# Mutations in a nanobody designed against Bacteroidales acylphosphatase

The target was an acylphosphatase from Bacteroidales.

Target sequence: MKSVAITVKGRVQGVGYRFFILRHAKELGVKGFVKNLTNGDVYIEATGTPEQIDTLVKHCWSGPISSIVKEVIVEDSPNAHSSLFAIIS

Starting nanobody, numbered sequentially: QLQLVESGGGLVQPGGSLRLSCEASGFTFIIDIMGWYRQAPGKQRELVAFIFIGGNTRYADSVKGRFTISRDNAKNTVYLQMNSLRPEDTAIYYCAAIIIGGGYYGDYWGKGTPVTVSS

Folding the sequences together gives this model.
Amino acid sequence: MKSVAITVKGRVQGVGYRFFILRHAKELGVKGFVKNLTNGDVYIEATGTPEQIDTLVKHCWSGPISSIVKEVIVEDSPNAHSSLFAIIS
Amino acid sequence: QLQLVESGGGLVQPGGSLRLSCEASGFTFIIDIMGWYRQAPGKQRELVAFIFIGGNTRYADSVKGRFTISRDNAKNTVYLQMNSLRPEDTAIYYCAAIIIGGGYYGDYWGKGTPVTVSS
């Protein structure tokens, strides 16, 4: 199991991005959350197998059709998650 | 040593075309996402285009229909065909390689190749 913190930069708020991530995280079985940041970024914390996390990161780069992803920053995180993936505020 | 080397930049008149190339060397695997960013003097770096290992592409709105990204996975090489060039396309164009997996999440950048569109 692996835990990461992901920051997504670009046109990623108000375009369905968090719901896109929620759907894929639930399909993968990844635990954690996604939220909007006040600076316009989307922030994710996720716990899963290395393969699940790799797949989630690929989705972060893709984004929904109306988004424009400019950068995805992935860092190791000490915060392990066991709760079902959710959008939070 | 991991390196990205851009080529194909230069001076071109409006309406002209250029083809940029970027070869990624020192990688023992096919890179997940390759792409192009550009930075004009006094402006922030902006996305131009990405291409994923499976061939899917993404373009900035400003270049859709004029630019085409492609890749040769066997050579870890990415190309940008730039048609109908405009003065606002003037910038340094940077190749990017984005790696996902293998215990690594990061990006590598070339030194850039200048493109000037001027009459």
């Amino acid at each position: 199991m692996k835990s990461v913190a992901i920051t997504v930069k670009g046109r990623v708020q108000g375009v369905g991005y968090r719901f896109f991530i929620l759907r894929h995280a639930k399909e993968l079985g990844v635990k954690g959350f996604v939220k909007n940041l006040t600076n316009g970024d989307v922030y994710i914390e996720a716990t899963g197998t290395p393969e699940q996390i790799d797949t989630l990161v690929k989705h972060c780069w893709s984004g929904p059709i109306s988004s424009i992803v400019k950068e995805v920053i992935v860092e190791d995180s000490p915060n392990a998650h066991s709760s079902l993936f959710a959008i939070i505020s | 040593q991991l390196q990205l080397v851009e080529s194909g930049g230069g001076l071109v008149q409006p309406g002209g075309s250029l083809r940029l190339s970027c070869e990624a060397s020192g990688f023992t695997f096919i890179i997940d996402i390759m792409g192009w960013y550009r930075q004009a003097p006094g402006k922030q770096r902006e996305l131009v285009a990405f291409i994923f290992i499976g061939g899917n592409t993404r373009y900035a709105d400003s270049v859709k229909g004029r630019f085409t990204i492609s890749r040769d996975n066997a050579k870890n090489t990415v190309y940008l065909q730039m048609n109908s060039l405009r003065p606002e396309d003037t910038a340094i164009y940077y190749c990017a390689a984005i790696i996902i997996g293998g215990g690594y999440y990061g990006d590598y950048w070339g030194k850039g190749t200048p493109v000037t569109v001027s009459s």

All structures and binding effects described here were computed rather than measured.

## CDR3 and CDR2 along the target helix

In step 1, Y105I was evaluated against the starting design, the first template, and the prediction was strongly unfavorable. Tyr105, in the binder's CDR3, had hydrogen-bonded to target Asp54 and packed against Asp54, Val57 and Val74. The isoleucine variant could not be placed reliably on the target, so its contacts were unknown, but isoleucine offers neither a ring nor a hydroxyl.

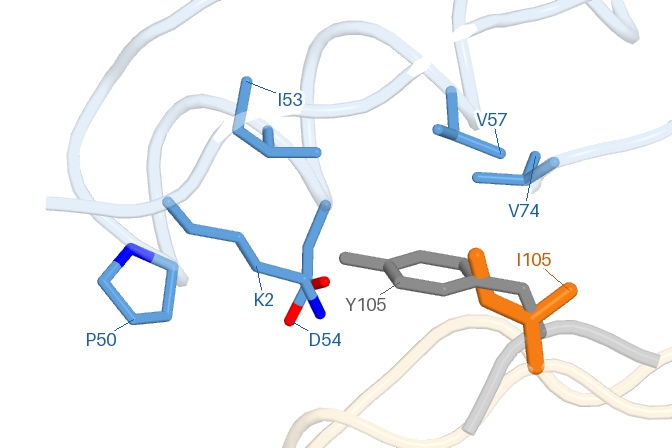
Y105I is overlaid on the template's pose near target Asp54, Val57 and Val74, with the old side chain gray, the new one orange and target residues blue. Only one of the repeated predictions is pictured each time, with dashes for its possible hydrogen bonds; the description keeps to bonds found in a majority of the models.

Applied to the template in step 2, R58H was predicted to disfavor binding heavily. Arg58, in CDR2, had only grazed target Ser62 and Gly63 at the end of the helix, yet the histidine variant had no dependable binding mode. Such light contacts did not explain so large a loss.

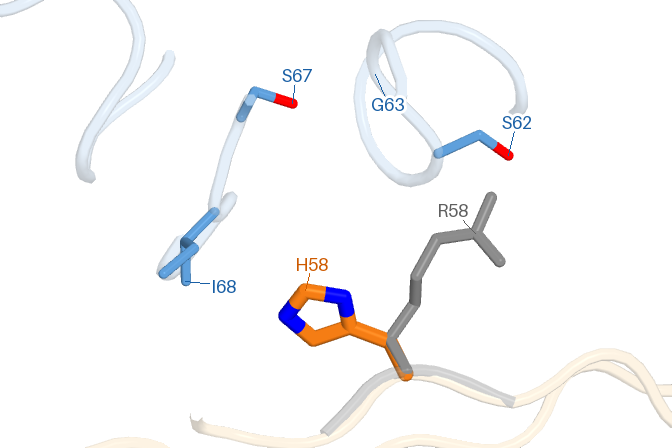
R58H is overlaid on the template's pose beside target Ser62, Gly63, Ser67 and Ile68.

Step 3 concerned R58T, and the resulting binder was modelled as far looser than the template. Threonine also left the complex uncertain. Like histidine, it lacks arginine's reach and steady positive charge, either of which may have mattered near target Ser62 and Gly63.

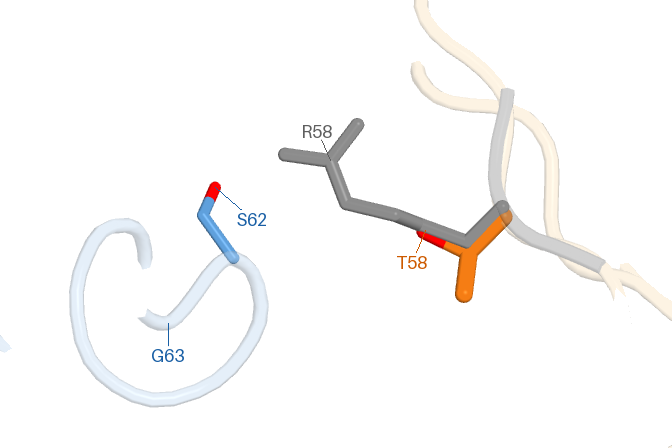
R58T is superposed on the template's pose next to target Ser62 and Gly63.

Step 4 examined I100E, and predicted binding was greatly diminished. Ile100 of CDR3 had rested against Asp54, Val57 and Lys58 of the target helix, whereas glutamate gave no credible arrangement. A carboxylate might have paired with target Lys58, but it would probably have been costly to bury beside a valine and an aspartate.

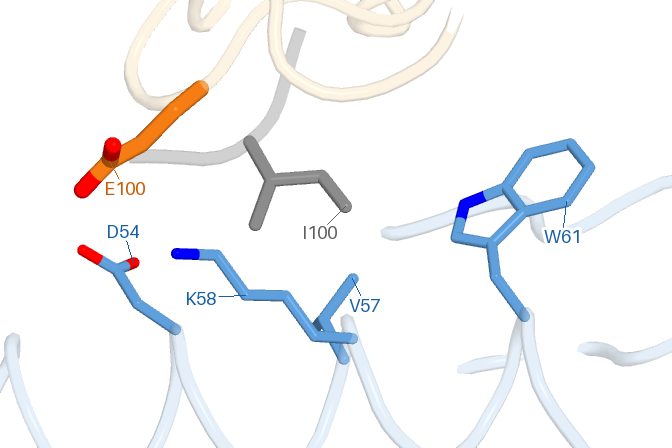
I100E is overlaid on the template's pose among target Asp54, Val57, Lys58 and Trp61.

## The edges of the interface

In step 5, D107R was flagged by the prediction as probably tighter than the template. Asp107 of CDR3 had made no lasting contact. Arginine packed against target Glu71, formed a salt bridge with it and hydrogen-bonded to the backbone of target Lys70. A longer, positive side chain apparently suited the acidic residue on this strand. The D107R design became the template.

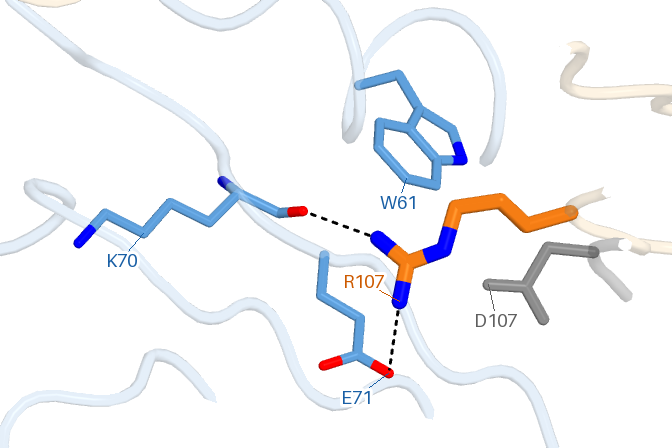
D107R is shown with target Trp61, Lys70 and Glu71.

G102T was evaluated in step 6, and the computed call was unfavorable. Gly102 of CDR3 had only brushed target Asp54. Threonine hydrogen-bonded to that residue through both backbone and side chain, and leaned on target Pro50. These added contacts did not account for the loss, and showed that a busier interface need not be favored.

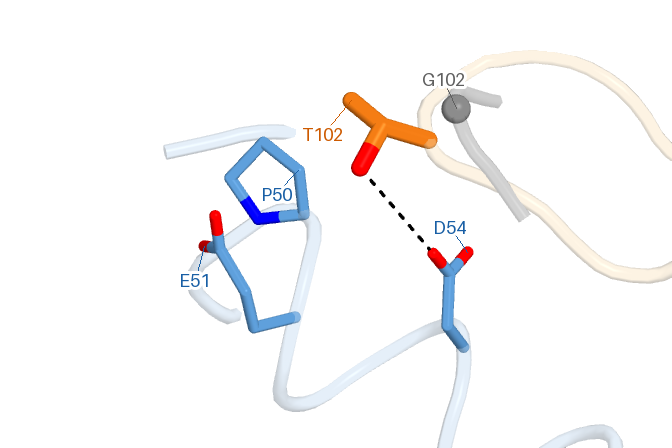
G102T is shown beside target Pro50, Glu51 and Asp54.

Applied in step 7, R58L disfavored binding in the model. In the template carrying D107R, binder Arg58 hydrogen-bonded to the backbone of target Ser62 and Gly63 and to the Ser62 side chain. Leucine exchanged these bonds for packing against target Ile68. Backbone carbonyls at the end of a helix are often free to accept hydrogen bonds, which may be why arginine was preferred.

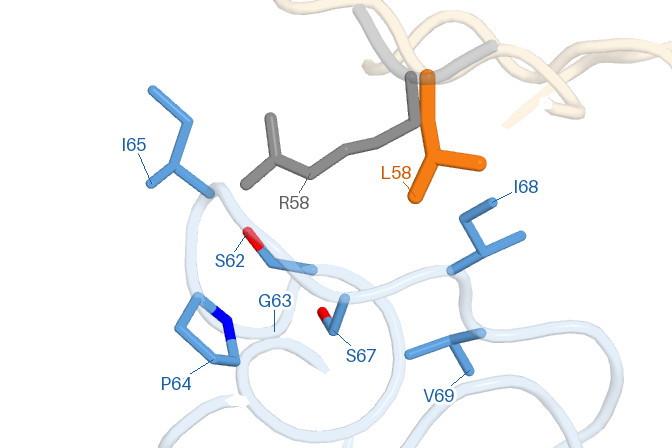
R58L is shown near target Ser62, Gly63 and Ile68.

## CDR3 around target Asp54 and Val57

Step 8 concerned Y105A, which gave a binder predicted to be looser than the template. Alanine kept no stable contact, giving up the tyrosine's hydrogen bond to target Asp54 and its packing against Asp54, Val57 and Val74. A methyl group was presumably too short to reach this surface between helix and strand.

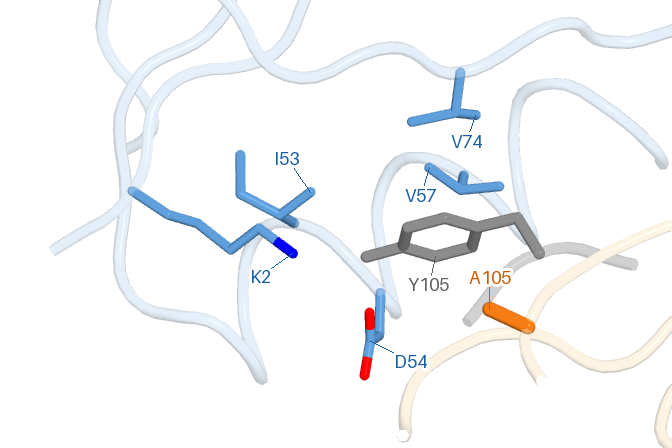
Y105A is shown facing target Asp54, Val57 and Val74.

Step 9 examined I100M, and modelled binding was sharply reduced. Methionine retained the isoleucine's contacts with target Val57 and Lys58 and reached Trp61, but no longer lay against Asp54. Hydrophobicity alone therefore seemed insufficient, and the compact, branched isoleucine may have fitted the helix better than a flexible chain.

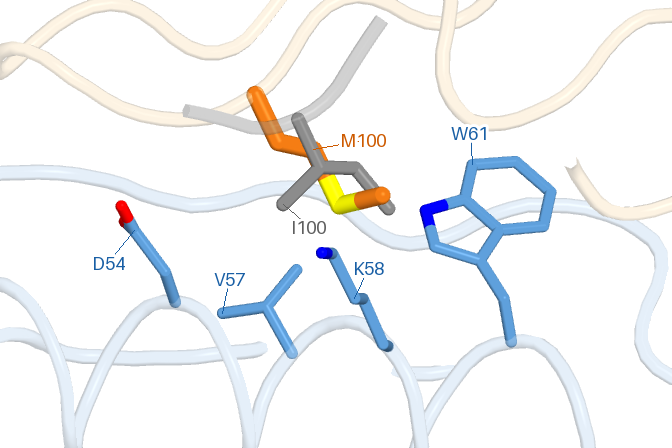
I100M is shown among target Asp54, Val57, Lys58 and Trp61.

In step 10, I100H was flagged as probably much looser than the template in predicted binding. No trustworthy complex emerged to compare with the isoleucine's packing against target Asp54, Val57 and Lys58. A flat, polar ring was plausibly a poor match for a site that suited a branched aliphatic group.

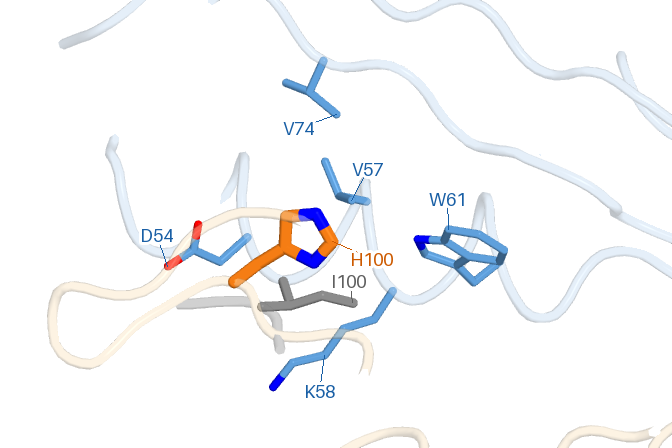
I100H is shown with target Asp54, Val57, Lys58, Trp61 and Val74.

G103E was evaluated in step 11, and the predicted effect was about neutral. Gly103 of CDR3 had made glancing contact with target Lys2, and glutamate found no steady partner. Binder Tyr105 also lost its hydrogen bond to target Asp54 and its packing against Asp54 and Val57. The contacts did not explain why this cost so little. The template was kept.

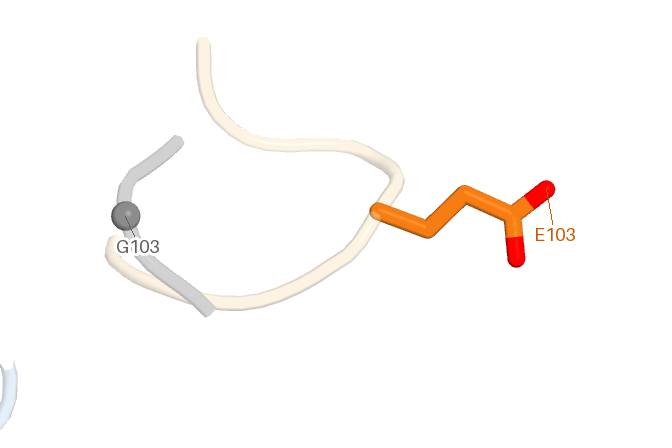
G103E is shown with the old binder laid onto the new pose and no target residue close enough to draw.

Applied again in step 12, now alongside Arg107, I100E was predicted to disfavor binding strongly. As before, the variant had no reliable placement. The salt bridge to target Glu71 evidently could not offset replacing the isoleucine that lay against target Asp54, Val57 and Lys58.

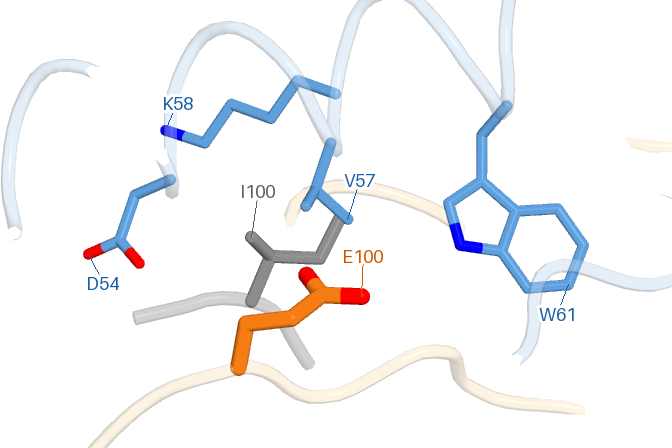
I100E is superposed on the template's pose near target Asp54, Val57, Lys58 and Trp61.

## Target Trp61 and the surrounding binder loops

Step 13 concerned F52V, and the resulting binder was computed to be far looser than the template. Phe52 of CDR2 had packed against target Trp61 and Ser62, whereas valine only skimmed Ser62. Elsewhere, binder Arg58 lost its hydrogen bond to the target Ser62 side chain, and binder Arg107 its bond to the target Lys70 backbone. The large ring may thus have both covered the tryptophan and steadied the binder's orientation.

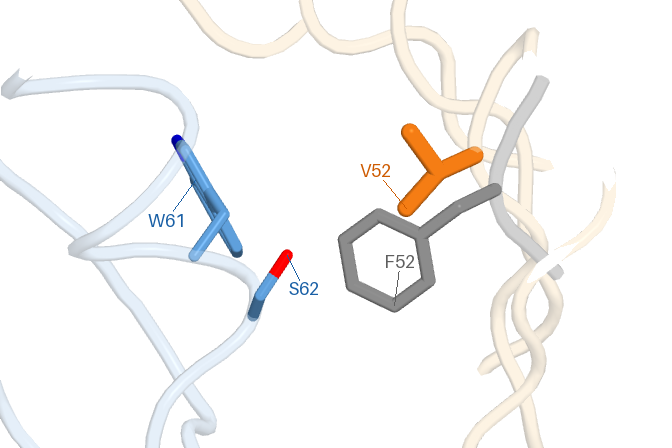
F52V is shown beside target Trp61 and Ser62.

Step 14 examined Y105L, and predicted binding was diminished. Leucine kept the contact with target Val74 and added Trp61, but lost the hydrogen bond to Asp54 and the packing against Asp54 and Val57. An aliphatic side chain apparently replaced only part of what tyrosine supplied.

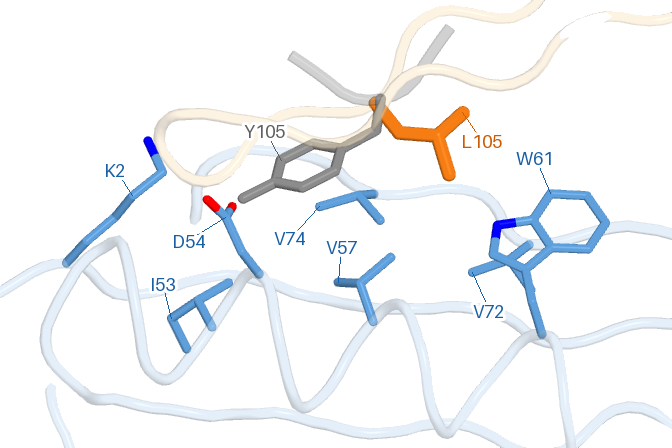
Y105L is shown with target Asp54, Val57, Trp61 and Val74.

In step 15, G102L was flagged by the computation as probably indistinguishable from the template. Leucine, like glycine, made only marginal contact with target Asp54. Position 102 could therefore accept a larger residue, suggesting that the penalty for threonine was not simply a matter of size. The mutation was not carried forward.

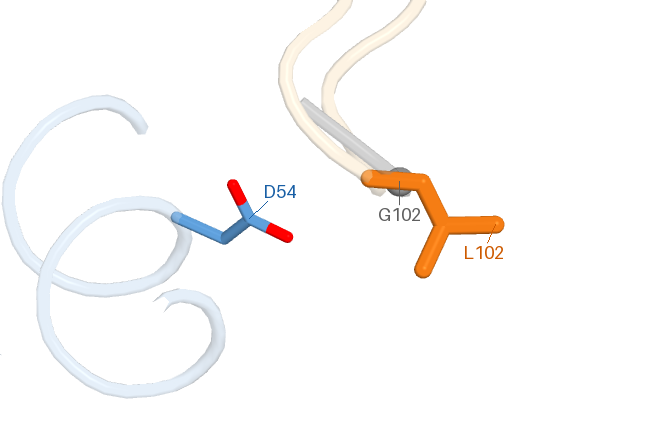
G102L is shown next to target Asp54.

I98N was evaluated in step 16, and the prediction was favorable. Ile98 of CDR3 had lain against target Trp61, and asparagine did the same. Binder Arg58 gained packing against target Ser62 but lost its hydrogen bonds to that side chain and to the Gly63 backbone, while binder Arg107 no longer packed against target Glu71. An amide can sit well against an indole ring, but these contacts did not clearly explain the gain. The D107R+I98N design became the template.

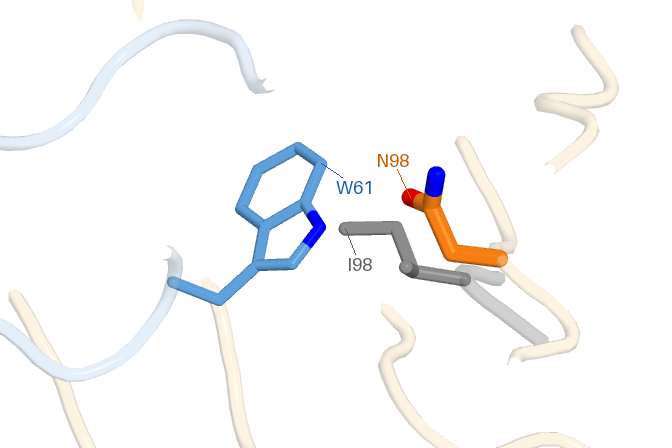
I98N is shown beside target Trp61.

Applied to that template in step 17, G54D favored binding in the model. Neither glycine nor aspartate at this position in the binder's CDR2 held a persistent contact with the target, so direct interactions offered no explanation. An effect on loop shape or longer-range electrostatics was possible. G54D was added to the template.

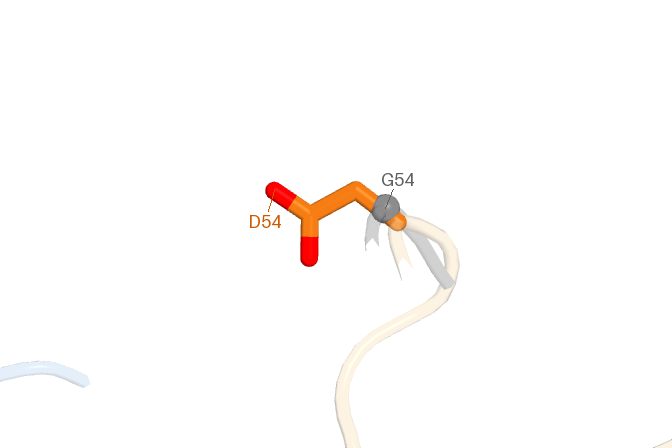
Binder mutation G54D is shown with no target residue near enough to draw.

Step 18 returned to Y105I, and the resulting binder was predicted to be far looser than the template. Tyr105 had still hydrogen-bonded to target Asp54 and packed against Asp54, Val57 and Val74, and the isoleucine variant again could not be positioned with confidence. Alanine and leucine had cost less, although on a different template, so branching close to the backbone may have added to the penalty for losing tyrosine.

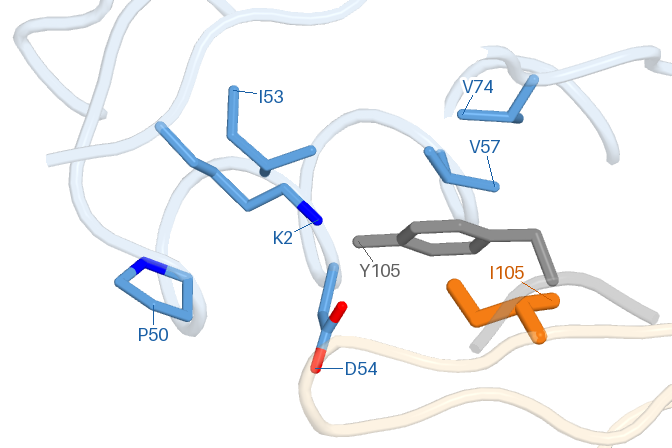
Y105I is overlaid on the template's pose facing target Asp54, Val57 and Val74.

## The interface as a whole

The best design carried G54D+I98N+D107R. It was predicted to bind far better than the starting nanobody, and its interface was modelled with confidence.

Final sequence: QLQLVESGGGLVQPGGSLRLSCEASGFTFIIDIMGWYRQAPGKQRELVAFIFIDGNTRYADSVKGRFTISRDNAKNTVYLQMNSLRPEDTAIYYCAANIIGGGYYGRYWGKGTPVTVSS

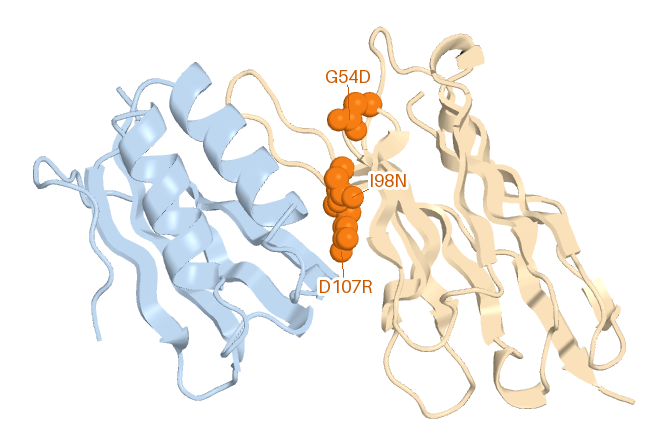
The final complex is shown with the target pale blue, the binder pale orange and the side chains changed by G54D+I98N+D107R as orange spheres.

The predictions favored a binder that surrounded target Trp61, here with Ile33, Phe50, Phe52 and Asn98. The aromatic ring was much preferred to valine at position 52, and asparagine to isoleucine at 98. Along the same target helix, they favored a branched, hydrophobic isoleucine at binder position 100 and a tyrosine at 105 that spanned target Asp54, Val57 and Val74.

At the edges, long, positive hydrogen-bond donors were preferred: binder Arg58 at the backbone of target Ser62, and binder Arg107 opposite target Glu71. Aspartate was favored at binder position 54 without a steady contact. In the framework, Tyr37 and Leu47 met target Lys70 and Asp61 formed a salt bridge with target Arg11, although these binder positions, like 33 and 50, were never varied.

The changes to avoid, by prediction, were glutamate, histidine or methionine at binder position 100, alanine, leucine or isoleucine at 105, histidine, threonine or leucine at 58, and valine at 52. The replacements tried for binder Gly102 and Gly103 brought no expected benefit, even when they added contacts.